The starting design was an antibody Fv set against the helices of zebrafish LYR motif-containing protein 9. Every structure and binding change here came from a computational model assessing predicted interfaces, with nothing measured.

The target: MSPVAGAKFVRTPLQLYRYLLRCCRLLPSEAMQKHYQHAIRQSYNSHVDEDDPQRIQMIIQRAISDADWILNKYTKKK

The starting Fv: VH: QVQLVQSGAEVKKPGASVKVSCKASGYTFTFYDMHWVRQAPGQGLEWMGYIDLDDDDTKYNEKFKGKATMTSDTSASTAYMELSSLRSDDTAVYYCARGAALSPHLLEYWGQGTTVTVSS VL: DIVMTQSPSTLSASVGDRVTITCKASQSVSYYLAWYQQKPGKAPKLLISDYFLLQSGVPSRFSGSGSGTEFTLTISSLQPDDFATYFCQQAYSAPFTFGQGTKLEIK

Predicted starting complex, target first:
Amino acid sequence: MSPVAGAKFVRTPLQLYRYLLRCCRLLPSEAMQKHYQHAIRQSYNSHVDEDDPQRIQMIIQRAISDADWILNKYTKKK
Amino acid sequence: QVQLVQSGAEVKKPGASVKVSCKASGYTFTFYDMHWVRQAPGQGLEWMGYIDLDDDDTKYNEKFKGKATMTSDTSASTAYMELSSLRSDDTAVYYCARGAALSPHLLEYWGQGTTVTVSS
Amino acid sequence: DIVMTQSPSTLSASVGDRVTITCKASQSVSYYLAWYQQKPGKAPKLLISDYFLLQSGVPSRFSGSGSGTEFTLTISSLQPDDFATYFCQQAYSAPFTFGQGTKLEIK
Repeated sequence: MSPVAGAKFVRTPLQLYRYLLRCCRLLPSEAMQKHYQHAIRQSYNSHVDEDDPQRIQMIIQRAISDADWILNKYTKKK
Repeated sequence: QVQLVQSGAEVKKPGASVKVSCKASGYTFTFYDMHWVRQAPGQGLEWMGYIDLDDDDTKYNEKFKGKATMTSDTSASTAYMELSSLRSDDTAVYYCARGAALSPHLLEYWGQGTTVTVSS
Repeated sequence: DIVMTQSPSTLSASVGDRVTITCKASQSVSYYLAWYQQKPGKAPKLLISDYFLLQSGVPSRFSGSGSGTEFTLTISSLQPDDFATYFCQQAYSAPFTFGQGTKLEIK
């Protein structure tokens, strides 16, 4: 289950990037937020040239699922 | 620059215990889970579990519950795995491995492995 | 537990050959399928993450594909450095199981 609204409306790499940065705001510390923001920027930059629509959607689905797992790990601990 | 350095080879008799260490460097230790994987001689890889290094919560492969105990020392950036009641079929190479930042269950960095030999 | 079955168990090939290794999951693992290369006496090395993404530094002759429960690793033109054992792993649901391995040997 996604702890951040709007996951089902993510269709583009830029929408994914913005969605993941919103997810970072839920992380419990500023250090952790900066860590994941950096990782998200690096991942976006390394995939910016992908233009196959099916591959783009697979990357988006995977990224959302992994983000949900990470958020649930840290937000459920409080 | 990420490194996982494991303790040296061990030779044990059946019934003994062994504690393997995995010292991490080059990243923030508590932001990643540490996985353990075993490989018996000439065999494939078996996922043993992970420890959440933020709160020491663990997830074990059911096969290794009661055999393996995963712990950590955050101040030393070191994860441990203890094997109890050793049998000859516990002879294997044991690896620690760290997940990727955005894909926690992809094992991106691996230690060099620790050979544990159990023989009478 | 999700069972990962690789085929073949051993594959003999020559330099320059195109080789394909198959990994079948006992149930859907979505796109959480990884491929690792292991040389004797060394730790496994991650080659391909799910969604067919080559890891940094992995030669472009390696590629991954798949659908549902069946996945393939392909080496388009085999080089001497590629003789190793290859493992798939599902990272979808714990326990994160590996295939039994495929040993790629020089013919």

Numbering runs sequentially along each chain. H: and L: mark heavy- and light-chain residues, and target residues have no prefix.

The third heavy-chain loop lay in the middle, with H:L102 against Y36, A39 and I40, and H:P104 against D66, W69 and I70. On one side, heavy-chain aspartates faced K73 and K77. On the other, the light chain covered M58 and R62. This was our first baseline, meaning the best design so far.

The first variant carried H:H105R, at a histidine resting on W69. Predicted binding stayed about level, and the swap was not kept. Arginine held on to W69 and formed a salt bridge with D66, but contacts with Y74 and R62 were lost elsewhere, perhaps cancelling the gain.

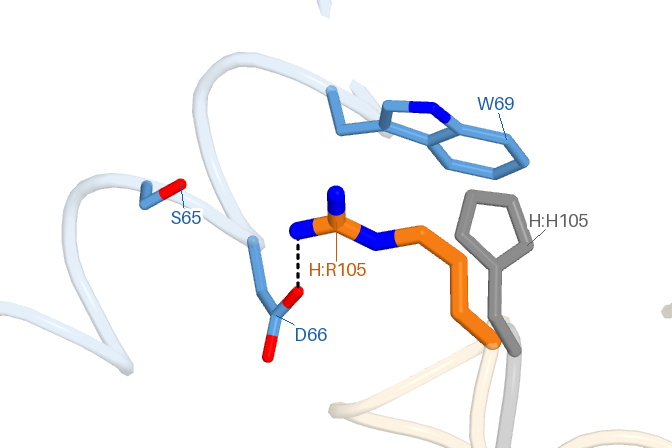
H:H105R beside D66 and W69, with the old side chain gray, the new one orange and target residues blue. In every panel, a dashed line is a polar contact in that particular model; the description keeps to bonds found in a majority of the models.

Next came H:F31D, H:A101P and L:F52T. H:F31 had touched A31, M32 and H35, with a backbone hydrogen bond to Y74. H:A101 had only grazed the target, and L:F52 had leaned on M58. The combination was predicted to impair binding severely. The antibody could not be placed reliably, leaving no contacts to explain why.

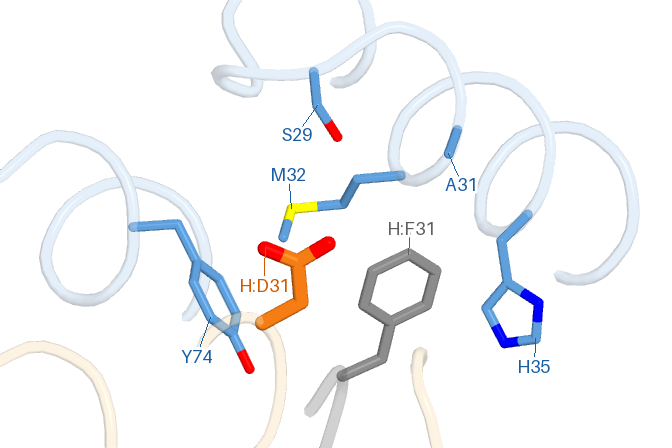
H:F31D near A31, M32 and H35.

Another variant combined H:D54L, L:Y51E and L:L53T. The aspartate had met Y74 and K77, the tyrosine M58, and the leucine H47. Predicted binding was impaired. H:L54 kept Y74 but lost the K77 salt bridge, while both new light-chain residues hydrogen-bonded to R55. L:D50 now lay close to D66, so repulsion between acids may have contributed.

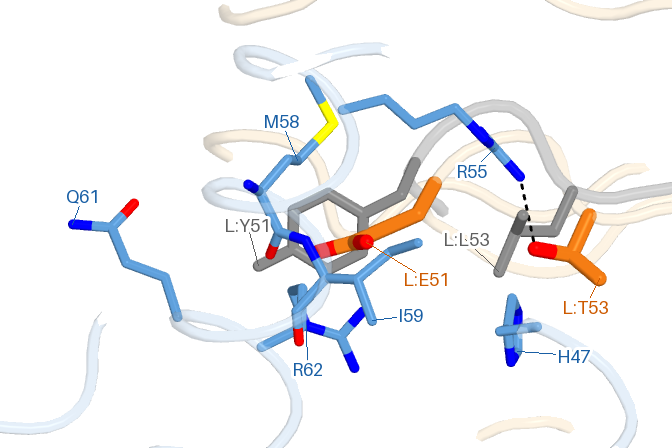
L:Y51E and L:L53T among H47, R55, M58 and R62.

Then came H:F31D, H:D33F and H:H105R, replacing the ring beside M32 and H35, an aspartate paired with K73, and the histidine on W69. There was little change in predicted binding. H:D31 hydrogen-bonded to H35, H:F33 lay against W69 and K73, and H:R105 paired with D66. Losses elsewhere, including H:L102's contact with Y36, may have offset these gains.

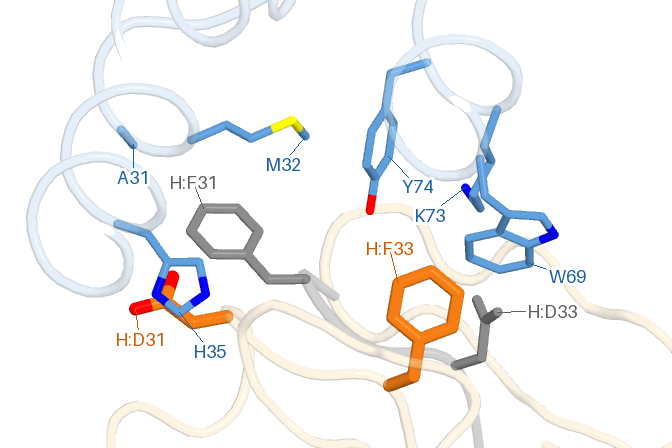
H:F31D and H:D33F with H35, W69 and K73.

Still on the starting design, L:L53Q replaced the leucine touching H47. This swap was predicted to impair binding. Glutamine hydrogen-bonded to H47, but H:S103 lost its bond to D66. The position probably suited a nonpolar side chain, since a polar group must shed water to enter an interface.

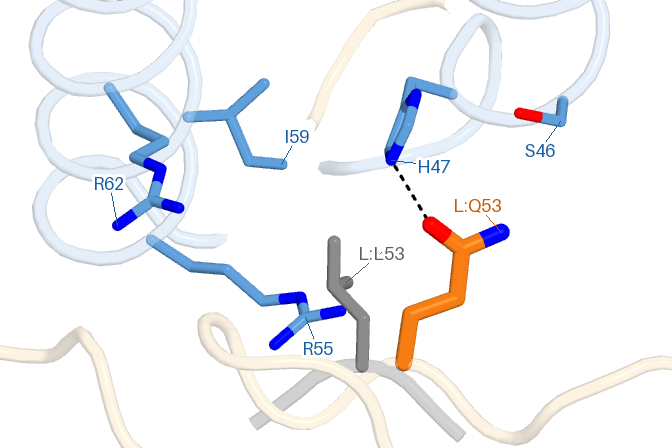
L:L53Q near H47, R55 and I59.

The next variant joined H:F31D and H:D33F to H:D54Y. The old residues had sat by H35, by K73, and by Y74 and K77, respectively. Together, the swaps were predicted to improve binding, and all three entered the baseline. H:D31 again bonded to H35, H:F33 covered W69 and K73, and H:Y54 reached M32 as well as Y74. H:D52 took over the K73 salt bridge and hydrogen-bonded to Y74. The similar trio with H:H105R had been neutral, which pointed toward H:D54Y without isolating it. An uncharged residue may have sat better in this acid-rich loop, though leucine, with different companions, had brought no gain.

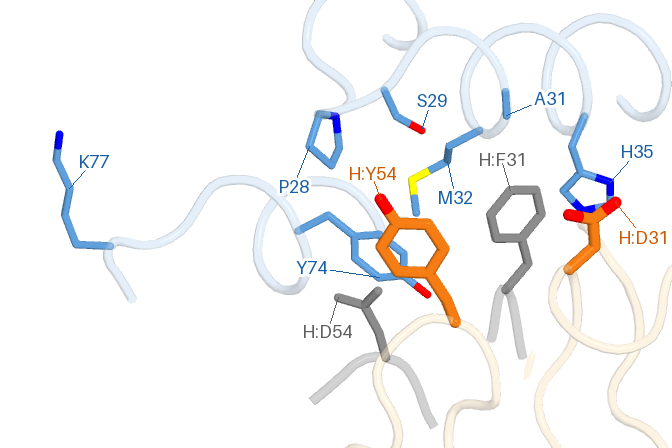
H:F31D and H:D54Y around M32, H35, Y74 and K77.

On that baseline came H:D31F, H:Y54F and L:F52L. The aspartate had bonded to H35, the tyrosine had met M32 and Y74, and the phenylalanine had spanned R55, M58 and I59. Predicted binding held steady, and so did the baseline. H:F31 touched A31 and H35, and L:L52 retained R55 and M58. H:F54 kept the tyrosine's partners, suggesting that the hydroxyl was dispensable.

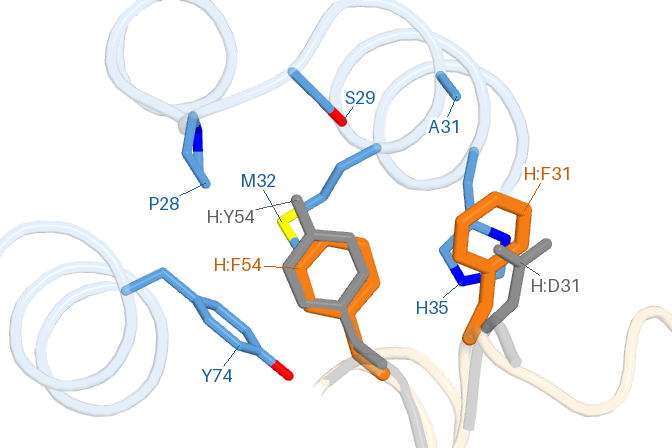
H:Y54F and H:D31F beside M32, H35 and Y74.

H:S103T, L:Y31L and L:F52L followed. The serine had hydrogen-bonded to R62 and D66, the tyrosine had touched Q61, and the phenylalanine had covered the patch around M58. The model predicted that these would impair binding. Both leucines contacted M58, but threonine scarcely reached the serine's partners. Those lost hydrogen bonds were a plausible cause, though the swaps were not separated.

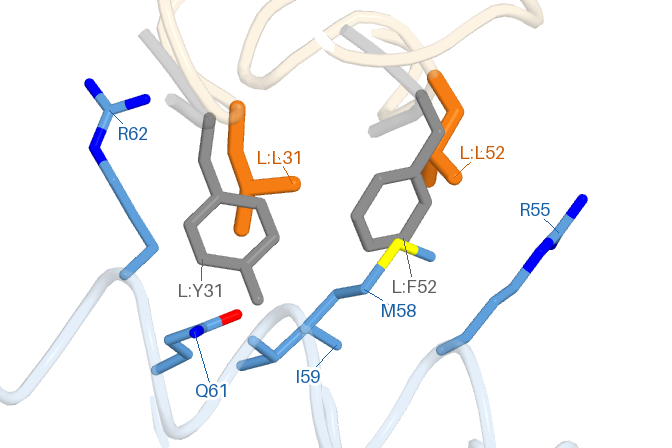
L:F52L and L:Y31L along R55, M58 and Q61.

The next set was H:G99S, H:H105G and L:Y31R. The glycine had made no lasting target contact, while the histidine had rested on W69 and the tyrosine on Q61. Predicted binding was sharply impaired, and no dependable arrangement emerged. Removing one glycine and adding another might have reshaped the central loop, but that was conjecture.

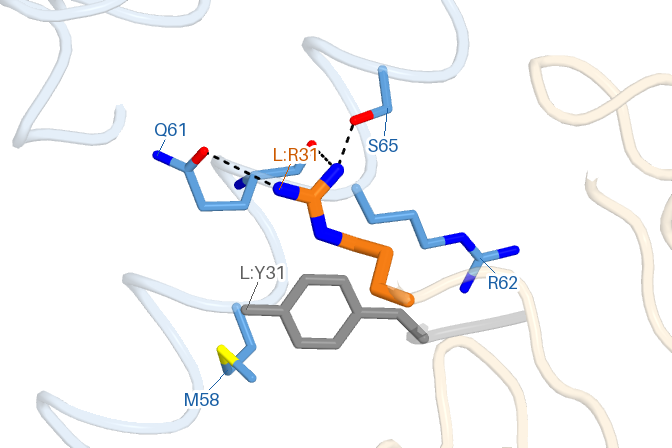
L:Y31R near M58, Q61 and R62.

Another variant carried H:L102I, L:D50Y and L:F52W. The leucine had nestled against A39 and I40, the aspartate had paired with R62, and the phenylalanine had met R55, M58 and I59. These swaps were predicted to impair binding greatly. Isoleucine touched Y36 instead, tyrosine traded the salt bridge for a hydrogen bond to D66, and tryptophan kept the old partners. H:P104 also lost I70. Poorer central packing and the missing charge were both likely contributors.

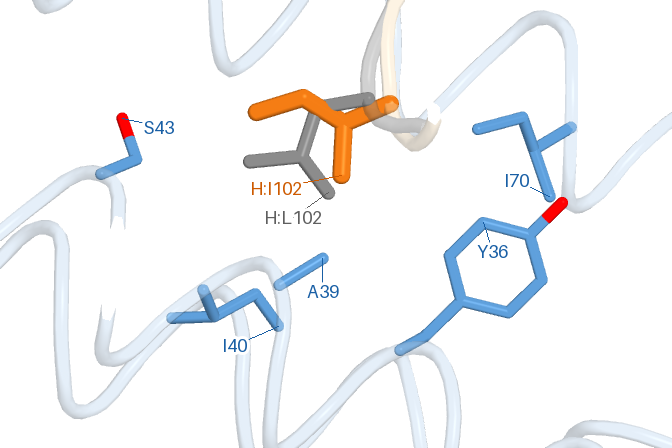
H:L102I among Y36, A39 and I40.

Then came H:D31N, H:A101P and L:A91D. The aspartate had bonded to H35, H:A101 had brushed H35, Y36, A39 and I70, and L:A91 had lacked a regular partner. Predicted binding improved slightly, making this the baseline. Asparagine kept a backbone hydrogen bond with H35, proline settled against A39, and L:D91 formed a salt bridge with R62. Either added contact could have helped. Because H:F31D and H:A101P had now each been tolerated, suspicion for the second variant's result shifted toward L:F52T.

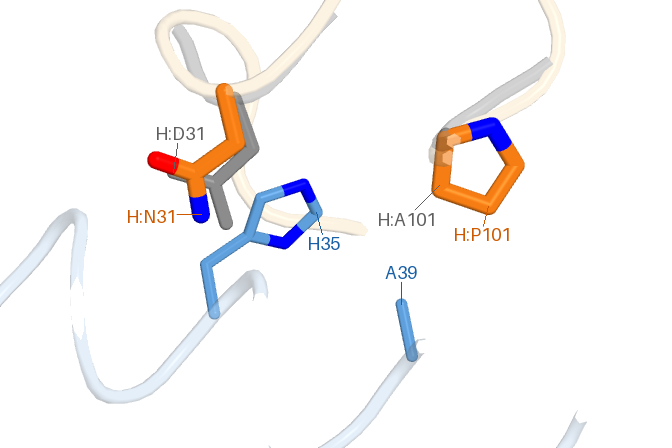
H:A101P and H:D31N with H35 and A39.

Next were H:N31S, H:D52E and H:P104F. The asparagine had contacted H35, the aspartate K73 and Y74, and the proline W69 and I70. The prediction was for heavily impaired binding, with no trustworthy placement to inspect. A bulky ring may not have fitted the proline's space, but the other swaps could not be cleared.

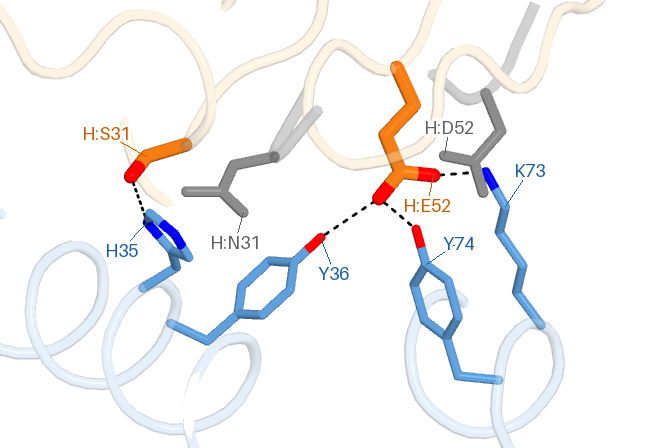
H:D52E and H:N31S near H35, K73 and Y74.

H:Y54Q, H:D57A and H:S103K replaced a tyrosine touching P28, M32 and Y74, an aspartate paired with K73, and the serine bonded to D66. Predicted binding hardly moved, and the baseline stood. Glutamine retained Y74, alanine all but left K73, and lysine lay along R62. The contacts did not readily explain why these losses cost so little.

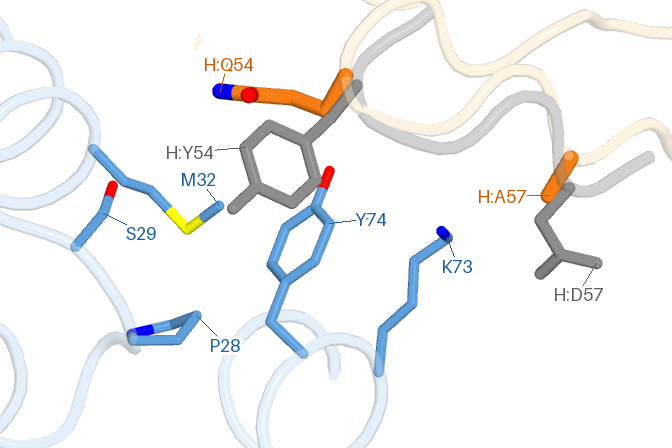
H:Y54Q and H:D57A around M32, K73 and Y74.

The single swap L:Y31N replaced the tyrosine lying against Q61. It was predicted to improve binding and was kept. Asparagine hydrogen-bonded to the backbone of M58 and touched R62. A compact amide probably suited this spot by offering a backbone bond that the tyrosine had not made and leucine's side chain could not.

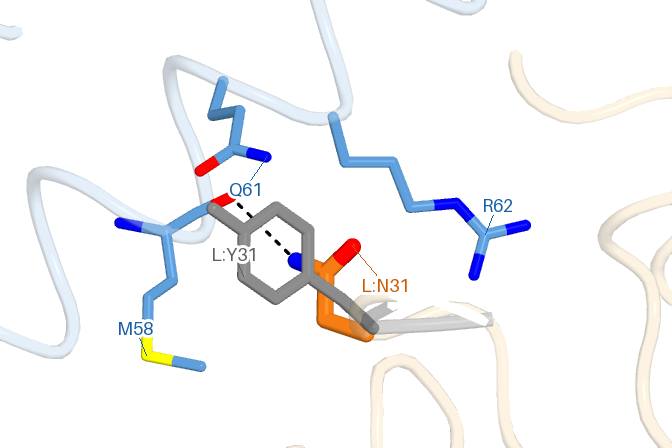
L:Y31N beside M58, Q61 and R62.

That variant was the best overall, predicted to improve binding greatly over the start. Its net swaps were H:F31N, H:D33F, H:D54Y, H:A101P, L:Y31N and L:A91D.

The final Fv: VH: QVQLVQSGAEVKKPGASVKVSCKASGYTFTNYFMHWVRQAPGQGLEWMGYIDLYDDDTKYNEKFKGKATMTSDTSASTAYMELSSLRSDDTAVYYCARGAPLSPHLLEYWGQGTTVTVSS VL: DIVMTQSPSTLSASVGDRVTITCKASQSVSNYLAWYQQKPGKAPKLLISDYFLLQSGVPSRFSGSGSGTEFTLTISSLQPDDFATYFCQQDYSAPFTFGQGTKLEIK

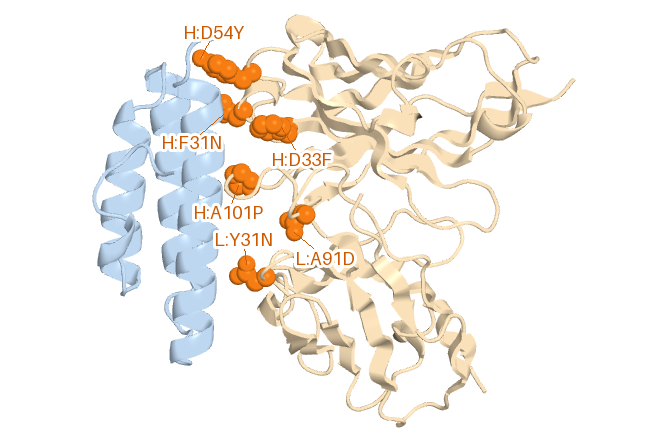
The final complex, with the target pale blue, the binder pale orange and side chains differing from the start as orange spheres.

So what did this target want? The predictions favored a snug nonpolar center, with H:P101 and H:L102 around A39, H:P104 on W69 and I70, and the ring of H:F33 across W69 and K73. They favored acids facing the basic residues on either side: H:D52 and its neighbors at K73, and L:D50 and L:D91 at R62. Small polar residues supplied hydrogen bonds, from L:N31 to the M58 backbone and from H:S103 to D66, while hydrophobic L:F52 and L:L53 covered the stretch around M58 and H47. The sites of H:N31 and H:Y54 tolerated several chemistries.

The predictions argued against a polar replacement for L:L53. Less certainly, because the swaps came in groups, they also discouraged removing the charge of L:D50, putting beta-branched residues at H:L102 or H:S103, enlarging H:P104, or moving the central loop's glycine.